# Nanobody variants against a polyhydroxyalkanoic acid system protein

The target is the polyhydroxyalkanoic acid system protein (PHA_gran_rgn) from Roseimaritima.

Target sequence: MPAFKAAVPHHLSAEEAKQRVDSLMQSIDQKYPGMVTNLNSEWNGNVLSLAFTVYGFNIKSNMKVEDKKVDIDGNIPLAALPFKGRIQETISEKLKELLA

Starting nanobody, numbered sequentially rather than by an antibody scheme: QVQLVESGGGSVQAGGSLRLSCAASGNTRSITAMGWFRQGPGKEREGVASIDISDGSAYYTDSVKGRFTISQDNAKNTIYLQMNSLKPEDTAMYFCAGQVRRSGSYYTPRYDIYWGRGTQVTVSS

Predicted structure:
Amino acid sequence: MPAFKAAVPHHLSAEEAKQRVDSLMQSIDQKYPGMVTNLNSEWNGNVLSLAFTVYGFNIKSNMKVEDKKVDIDGNIPLAALPFKGRIQETISEKLKELLA
Amino acid sequence: QVQLVESGGGSVQAGGSLRLSCAASGNTRSITAMGWFRQGPGKEREGVASIDISDGSAYYTDSVKGRFTISQDNAKNTIYLQMNSLKPEDTAMYFCAGQVRRSGSYYTPRYDIYWGRGTQVTVSS
Repeated sequence: MPAFKAAVPHHLSAEEAKQRVDSLMQSIDQKYPGMVTNLNSEWNGNVLSLAFTVYGFNIKSNMKVEDKKVDIDGNIPLAALPFKGRIQETISEKLKELLA
Repeated sequence: QVQLVESGGGSVQAGGSLRLSCAASGNTRSITAMGWFRQGPGKEREGVASIDISDGSAYYTDSVKGRFTISQDNAKNTIYLQMNSLKPEDTAMYFCAGQVRRSGSYYTPRYDIYWGRGTQVTVSS
């Protein structure tokens, strides 16, 4: 299973960043219509387990939310491998917007 | 800018074959990946097959492995999808997509994705 990673620095506490991420999970269809489907998420401490679909690819990942940074690692389906660059960029862009 | 134009869709009976084409034009030298996606009635868009333009490596979703083949003709900036042993569940609008690397971003590559308008494939039982 091909891996992907993203890392986003921010200026928030882990608690505030976590609140923003959670709020986005609840409103993602309103904020980014049609971009993400089949979203399932579950917190375990400061780690958010995510399963969702973007560009027609089912993605599973873990997002670790800390003071001043968020780290994401996960897996993409094999058919998504040539598009990995855009997938990583999309995730990073939306997190940067959220945590600005 | 990249434009993608699909062709080759149509109606066929189950067990039949179709070949789709996607011709790219514009800034085609910056294309790093192309692929086929489909959206069936009442379903979400899903990836079907993809190809890394630099080395020709091809990848498939499980439901089409052994039946579909993606290929490229670099001289024509075109990819193909040969669809064999078609089933009614393959009925969908098929879209071509291309990932294009933006210029000037060597250490932090930036990408855009472009979509074609789609071509309809209908498989009757």

All structures here are computed rather than measured, as is every gain, loss or tie in binding.

## S30G

S30G in the binder is predicted to leave binding to the target about as it is. Ser30 sits in CDR1 and makes no lasting contact with the target, and neither does the glycine that replaces it. The hydroxyl appears to have no partner across the interface to lose. The starting design remains the baseline, the best design so far, on which the next variant is built.

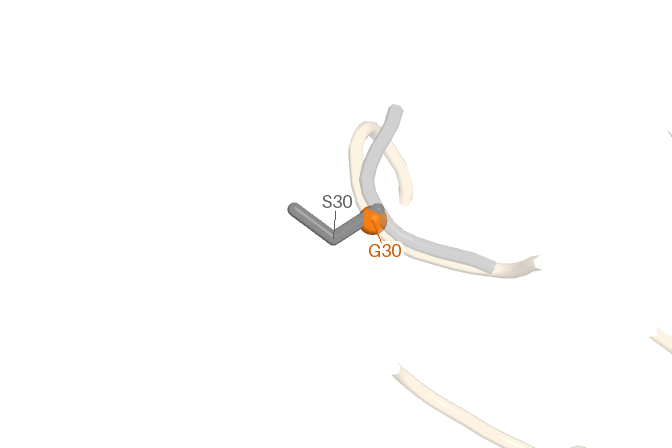
Close-up of S30G, with the old side chain in gray and the new one in orange; target residues are blue in close-ups, but none is near enough to be drawn here. Only one of the repeated predictions is pictured each time, with dashes for its possible hydrogen bonds; the text goes by what most predictions agree on, which may be fewer bonds.

## A33I

In the A33I mutant, predicted binding is greatly diminished. The binder's Ala33, in CDR1, rests its methyl group against the target's Pro82 and Phe83. With isoleucine there, the nanobody has no reliable modelled position on the target, so there are no new contacts to inspect. A likely reading is that the space is too tight for a larger, branched side chain, even one as nonpolar as its surroundings. Ala33 stays.

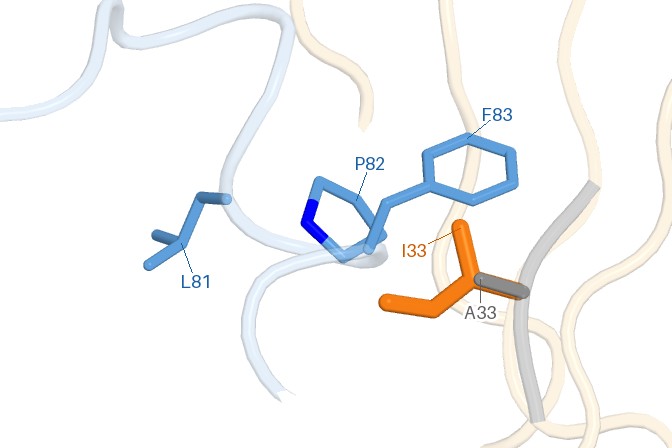
A33I laid onto the baseline's pose, with target residues Leu81, Pro82 and Phe83.

## Q99V

The thing to know about Q99V is that it strengthens the predicted interaction with the target. In the baseline, Gln99 of CDR3 forms hydrogen bonds to the backbone of the target's Pro82 and Arg86 and lies against Phe83 and Arg86. Valine gives up the hydrogen bonds but keeps the packing. Nearby, the binder's Ala33 loses its contact with Phe83.

The variant comes out ahead despite these losses. A polar group has to shed water to enter an interface, and the glutamine's hydrogen bonds may not repay that cost. A compact, less flexible hydrophobic side chain plausibly suits the space beside the phenylalanine ring better. Q99V is carried forward.

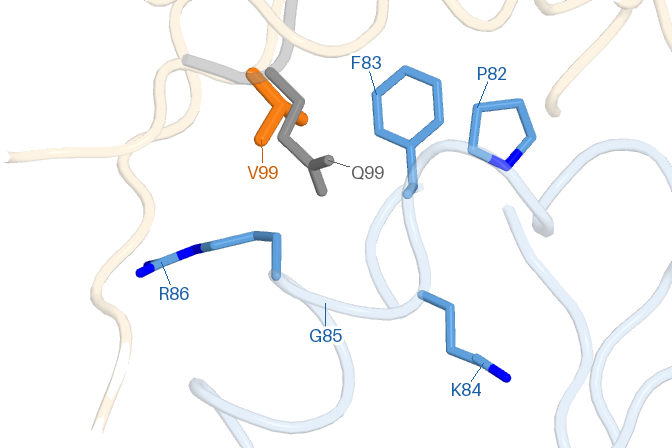
Q99V beside the target stretch from Pro82 to Arg86.

## D52L

Variant D52L has lower predicted affinity than the baseline. The binder's Asp52, in CDR2, only grazes the target's Pro82, whereas leucine settles against it. That added contact does not explain the decline. One possibility is that this spot at the margin of the interface is better served by a small polar group than by a bulkier nonpolar one. Asp52 is kept.

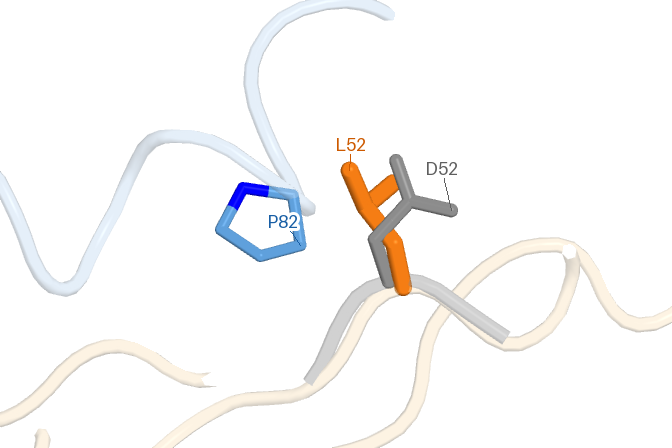
D52L next to the target's Pro82.

## V99E

Adding V99E to the binder should make binding much weaker. Val99 sits snugly against the target's Phe83 and Arg86, and the glutamate variant yields no trustworthy model of the complex. The nearby arginine might look like a partner for an acid, but the carboxylate would probably also be pressed against the Phe83 ring and the target backbone, where a charge is costly to bury. The baseline keeps Val99.

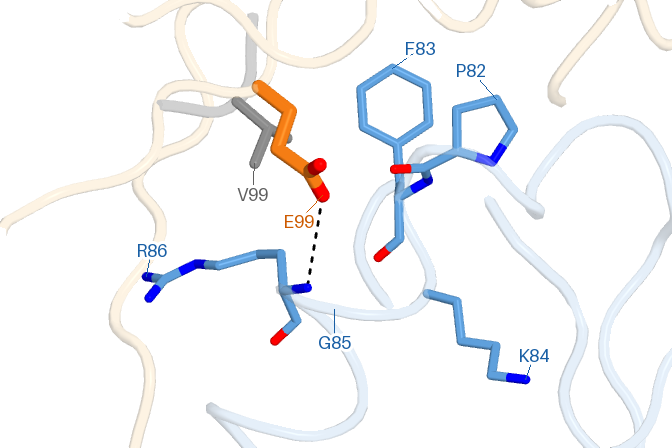
V99E with target residues Pro82 through Arg86, including Phe83.

## Y59W

Y59W in the binder is predicted to weaken binding sharply. Tyr59 of CDR2 covers a nonpolar helical patch formed by the target's Leu78, Leu81 and Pro82. Tryptophan reaches the same residues, while elsewhere the binder's Ala97 loses contact with the target's Phe83. The larger ring may shift how the nanobody sits, although the contacts change little for so large a decline. The replacement is dropped.

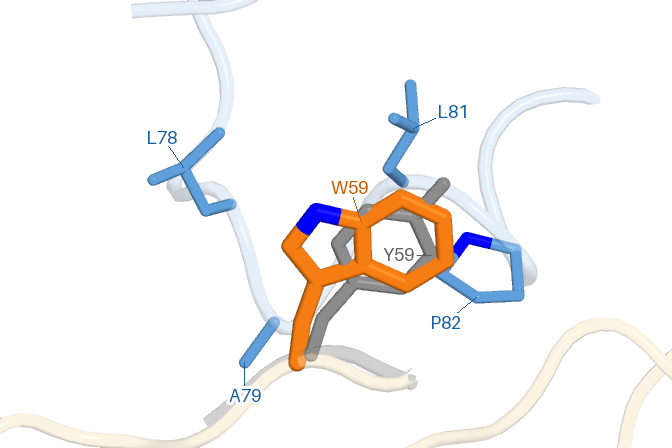
Y59W with the target's Leu78, Ala79, Leu81 and Pro82.

## S50G

For mutant S50G, computed binding falls steeply. The binder's Ser50, in CDR2, forms a hydrogen bond to the backbone of the target's Ala79 and fits against Pro82 and Phe83. With glycine, no dependable bound arrangement emerges. Deleting the side chain removes both the hydroxyl and the packing surface, which probably leaves a gap and a target backbone group without a partner. Glycine may also loosen the binder's own backbone. The baseline is unchanged.

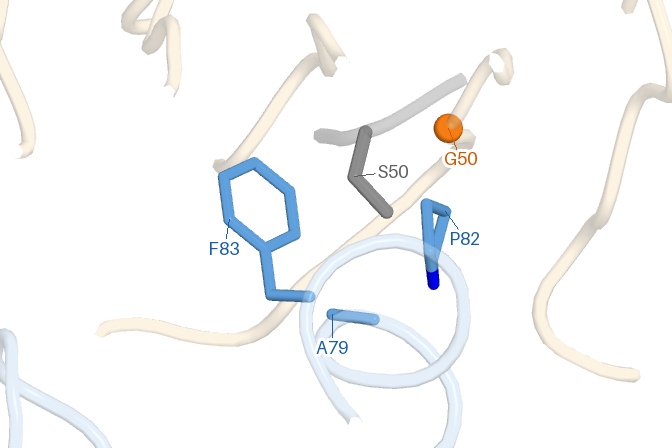
S50G near the target's Ala79, Pro82 and Phe83.

## S50T

The main point about S50T is that it strengthens the modelled interaction. Threonine does what serine does here, bonding to the backbone of the target's Ala79 and touching Pro82 and Phe83. Elsewhere, the binder's Ala33 regains its contact with Phe83, and the binder's Trp115 loses one with the target's Tyr55.

Threonine keeps the hydroxyl and adds a methyl group. It may therefore fill this largely nonpolar site more fully, while its branching helps hold the hydroxyl in place. S50T joins Q99V in the baseline.

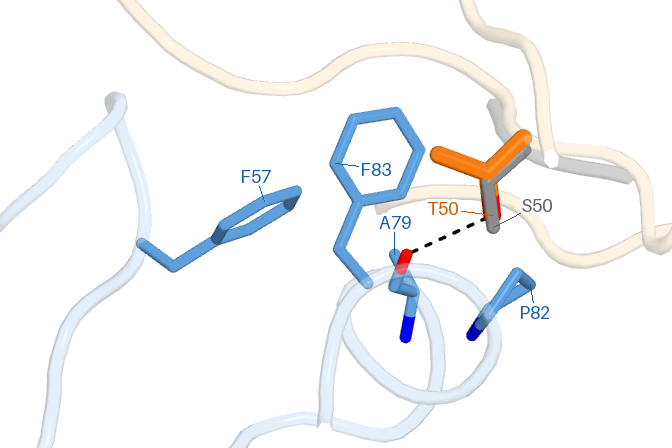
S50T among the target's Phe57, Ala79, Pro82 and Phe83.

## Y59W with Thr50 in place

Variant Y59W, now built on the baseline containing Thr50, has much lower predicted affinity than that baseline. Tryptophan retains the tyrosine's contacts with the target's Leu78, Leu81 and Pro82 and adds Ala79, so the contacts do not account for the loss. The same outcome on two backgrounds suggests that the size or shape of the indole fits this patch poorly, however many residues it reaches. Tyr59 stays.

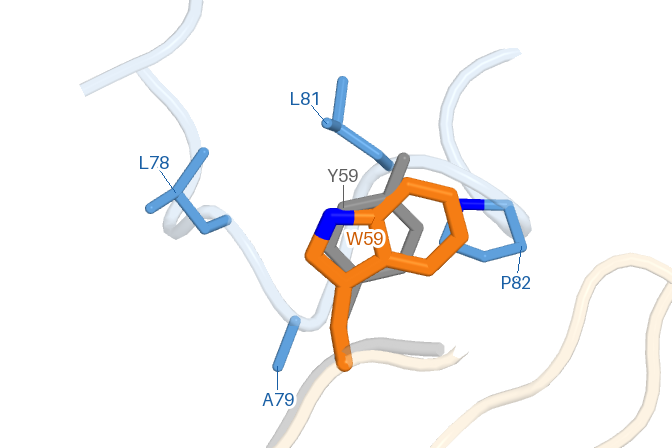
Y59W in the Thr50 design, with target residues Leu78, Ala79, Leu81 and Pro82.

## Y111N

Adding Y111N to the binder is expected to make little difference to binding. Tyr111 of CDR3 leans on the target's Gly85 and Arg86, and its backbone forms hydrogen bonds to Arg86 and Glu89. Asparagine preserves the backbone bonds, lies against Arg86 and Glu89, and adds a side-chain hydrogen bond to Glu89. The contact with Gly85 goes, as does the one between the binder's Val99 and Arg86.

Gains and losses may roughly cancel. The aromatic ring seems dispensable, perhaps because the backbone does much of the work at this position. Y111N is not carried forward.

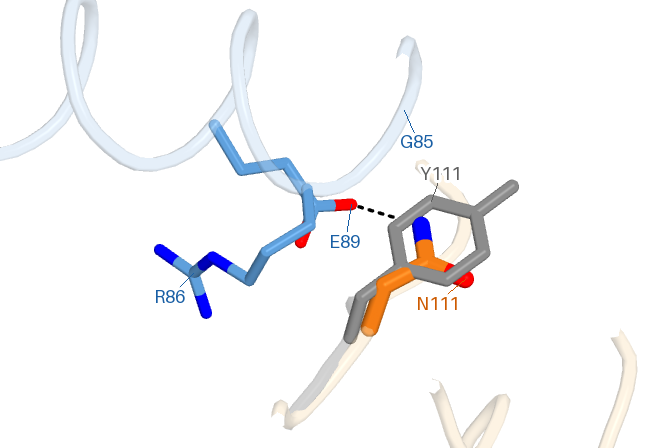
Y111N with the target's Gly85, Arg86 and Glu89.

## R102Y

R102Y in the binder leaves predicted binding roughly where it is. Arg102 of CDR3 forms a salt bridge with the target's Glu89, while tyrosine finds no consistent contact at all. The bridge therefore appears to be worth little overall, as is common for charge pairs that water can easily compete with. The baseline retains Arg102.

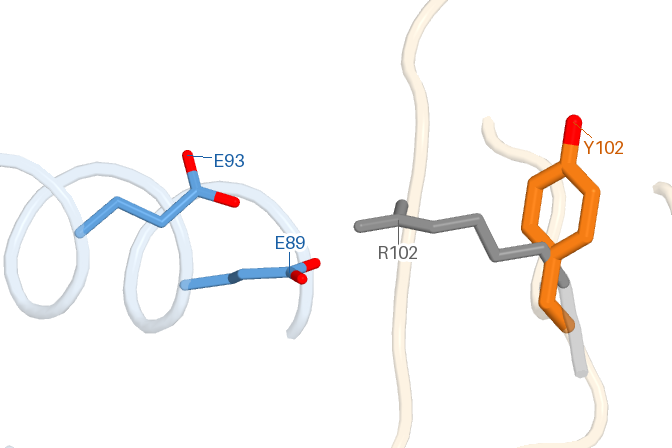
R102Y with the target's Glu89 and Glu93.

## Y111T

In the Y111T mutant, predicted binding is enhanced. Threonine loses the tyrosine's packing against the target's Gly85 and Arg86 but keeps the backbone hydrogen bonds to Arg86 and Glu89. Its side chain both touches Glu89 and forms a hydrogen bond to it.

Asparagine also bonds to Glu89 and brings no predicted gain, so that bond alone cannot be the whole explanation. With threonine, the binder's Val99 stays in contact with Arg86, and the short, branched side chain may present its hydrogen bond donor with less rearrangement. Y111T is carried forward alongside S50T and Q99V.

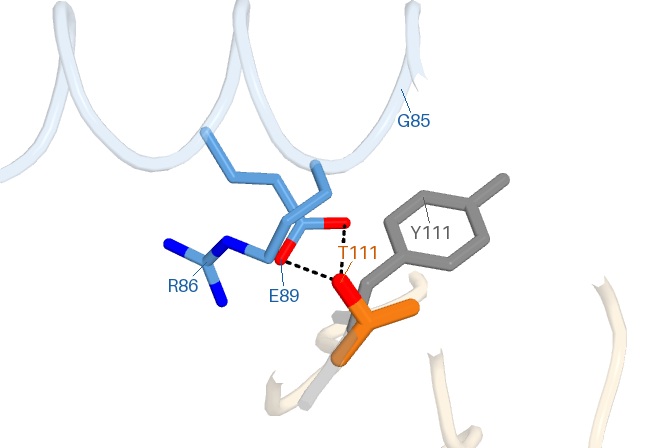
Y111T beside target residues Gly85, Arg86 and Glu89.

## I113Y

What matters about I113Y is that it greatly weakens the computed interaction. The binder's Ile113, in CDR3, nestles among the target's Tyr55, Phe83 and Arg86. Tyrosine touches the same residues, but contacts disappear elsewhere: the binder's Tyr59 parts from the target's Ala79, and its Ala97 from Phe83. This suggests that the long, rigid ring props the surfaces apart. Ile113 is kept.

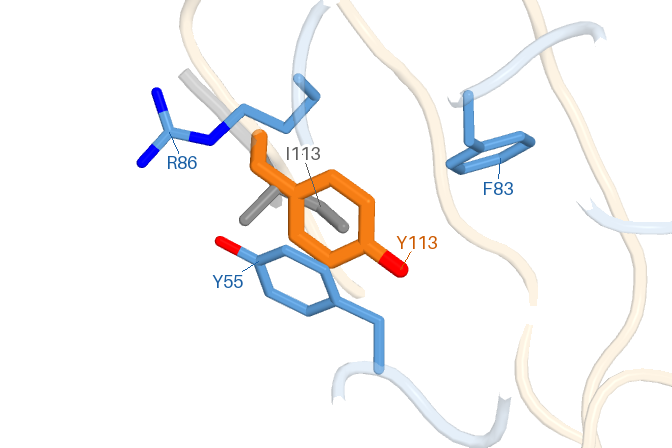
I113Y among the target's Tyr55, Phe83 and Arg86.

## I113S

Variant I113S shows a large decrease in predicted affinity relative to the baseline. Serine still reaches the target's Arg86 but no longer meets the rings of Tyr55 and Phe83, and the binder's Thr111 stops packing against the target's Glu89. A small polar side chain probably leaves this aromatic site underfilled. Together with the tyrosine result, this points to a need for a medium-sized aliphatic residue. Ile113 again stays.

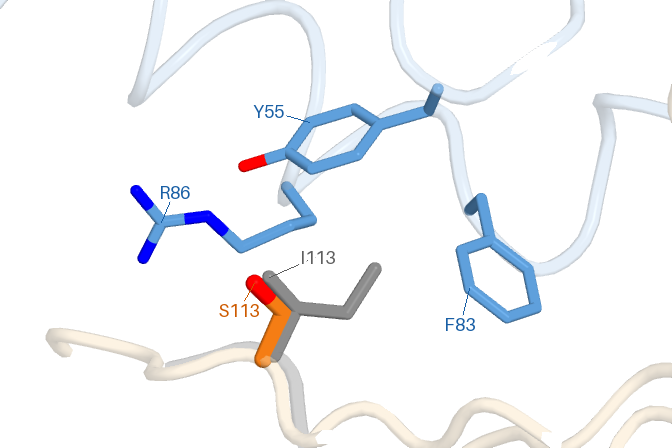
I113S with target residues Tyr55, Phe83 and Arg86.

## D52N

Adding D52N to the binder should leave binding about the same. In the current baseline Asp52 rests against the target's Pro82, and asparagine only brushes it. Neither the negative charge nor the closeness of that contact seems to count for much. A similar polar side chain is tolerated where leucine is not, which fits a preference for modest size and polarity. The replacement is not adopted.

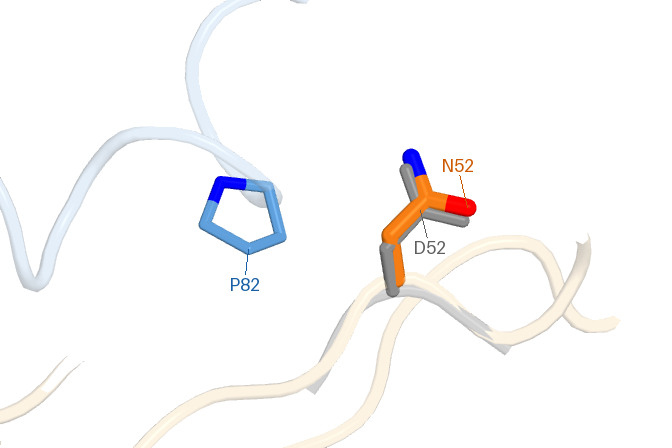
D52N next to the target's Pro82.

## I51L

I51L in the binder is predicted to have little effect on binding. Ile51 of CDR2 makes only glancing contact with the target's Pro82, and the same is true of leucine. The replacement preserves size and hydrophobicity at a position that hardly engages the target, which probably explains the tie. The baseline keeps Ile51.

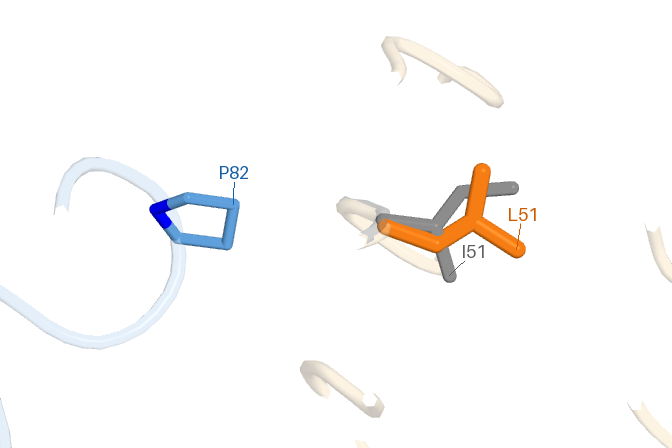
I51L with target residue Pro82.

## A97N

For mutant A97N, predicted binding is severely reduced. The binder's Ala97, in CDR3, meets the target's Phe83, and the asparagine variant cannot be placed on the target with confidence. An amide is both larger and more polar than a methyl group, so crowding and burial of an unpaired polar group are both plausible causes. This variant cannot separate them. Ala97 stays.

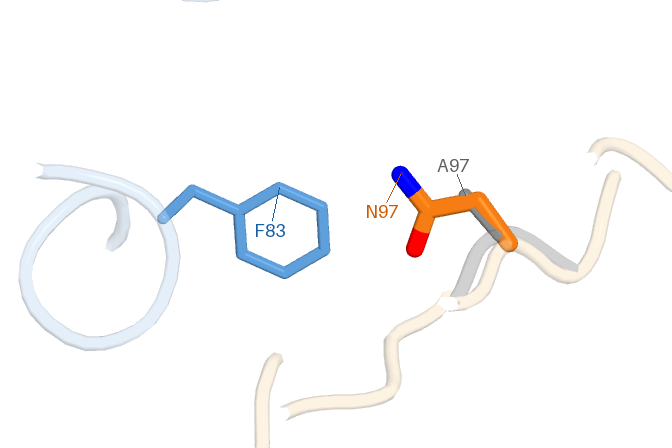
A97N laid onto the baseline's pose, with the target's Phe83.

## S50T, Q99V and Y111T together

The best design carries S50T, Q99V and Y111T. It is predicted to bind far better than the starting nanobody, and its interface is modelled with confidence.

Final sequence: QVQLVESGGGSVQAGGSLRLSCAASGNTRSITAMGWFRQGPGKEREGVATIDISDGSAYYTDSVKGRFTISQDNAKNTIYLQMNSLKPEDTAMYFCAGVVRRSGSYYTPRTDIYWGRGTQVTVSS

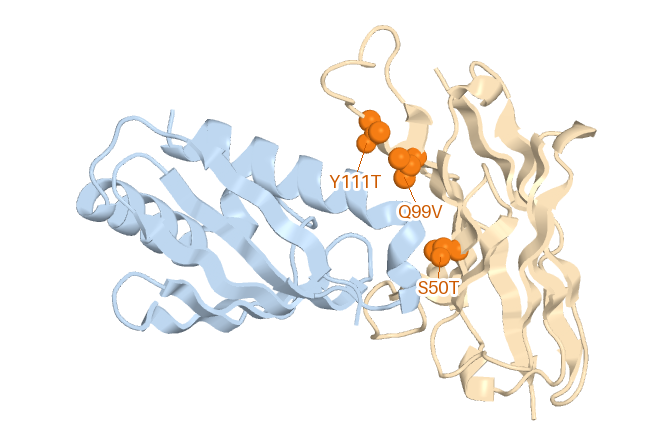
The whole final complex, with the target in pale blue, the binder in pale orange and the side chains changed by S50T, Q99V and Y111T as orange spheres.

## What the predictions favor against this target

The predictions favor a closely fitted, mostly nonpolar surface around the target's Pro82 and Phe83. On the binder, that means small side chains at Ala33 and Ala97, a compact hydrophobic one at Val99 and a medium aliphatic one at Ile113. Position 50 does best with threonine, which combines packing with a hydrogen bond to the backbone of the target's Ala79. Tyr59 covers the adjoining patch around the target's Leu78 and Leu81.

Polar contacts surround this core. The binder's Thr111 holds the target's Arg86 and Glu89 through its backbone and offers Glu89 a hydroxyl. In the binder's framework, Glu44 bonds to the target's Thr37 and Asn38, Gly47 pairs backbones with Gly56, and Phe37 lies against Tyr55, Phe57 and Phe83. Those framework positions are untested, as is the binder's Arg110, which forms a salt bridge with the target's Glu93 in the final model. Binder positions 30, 51 and 102 tolerate the replacements tried, and position 52 accepts asparagine but fares worse with leucine.

The predictions argue against extra bulk at binder positions 33, 59, 97 and 113, a negative charge at 99, and cutting back the side chains at 50 or 113. They favor side chains that match the available space and polarity over those that simply touch more of the target.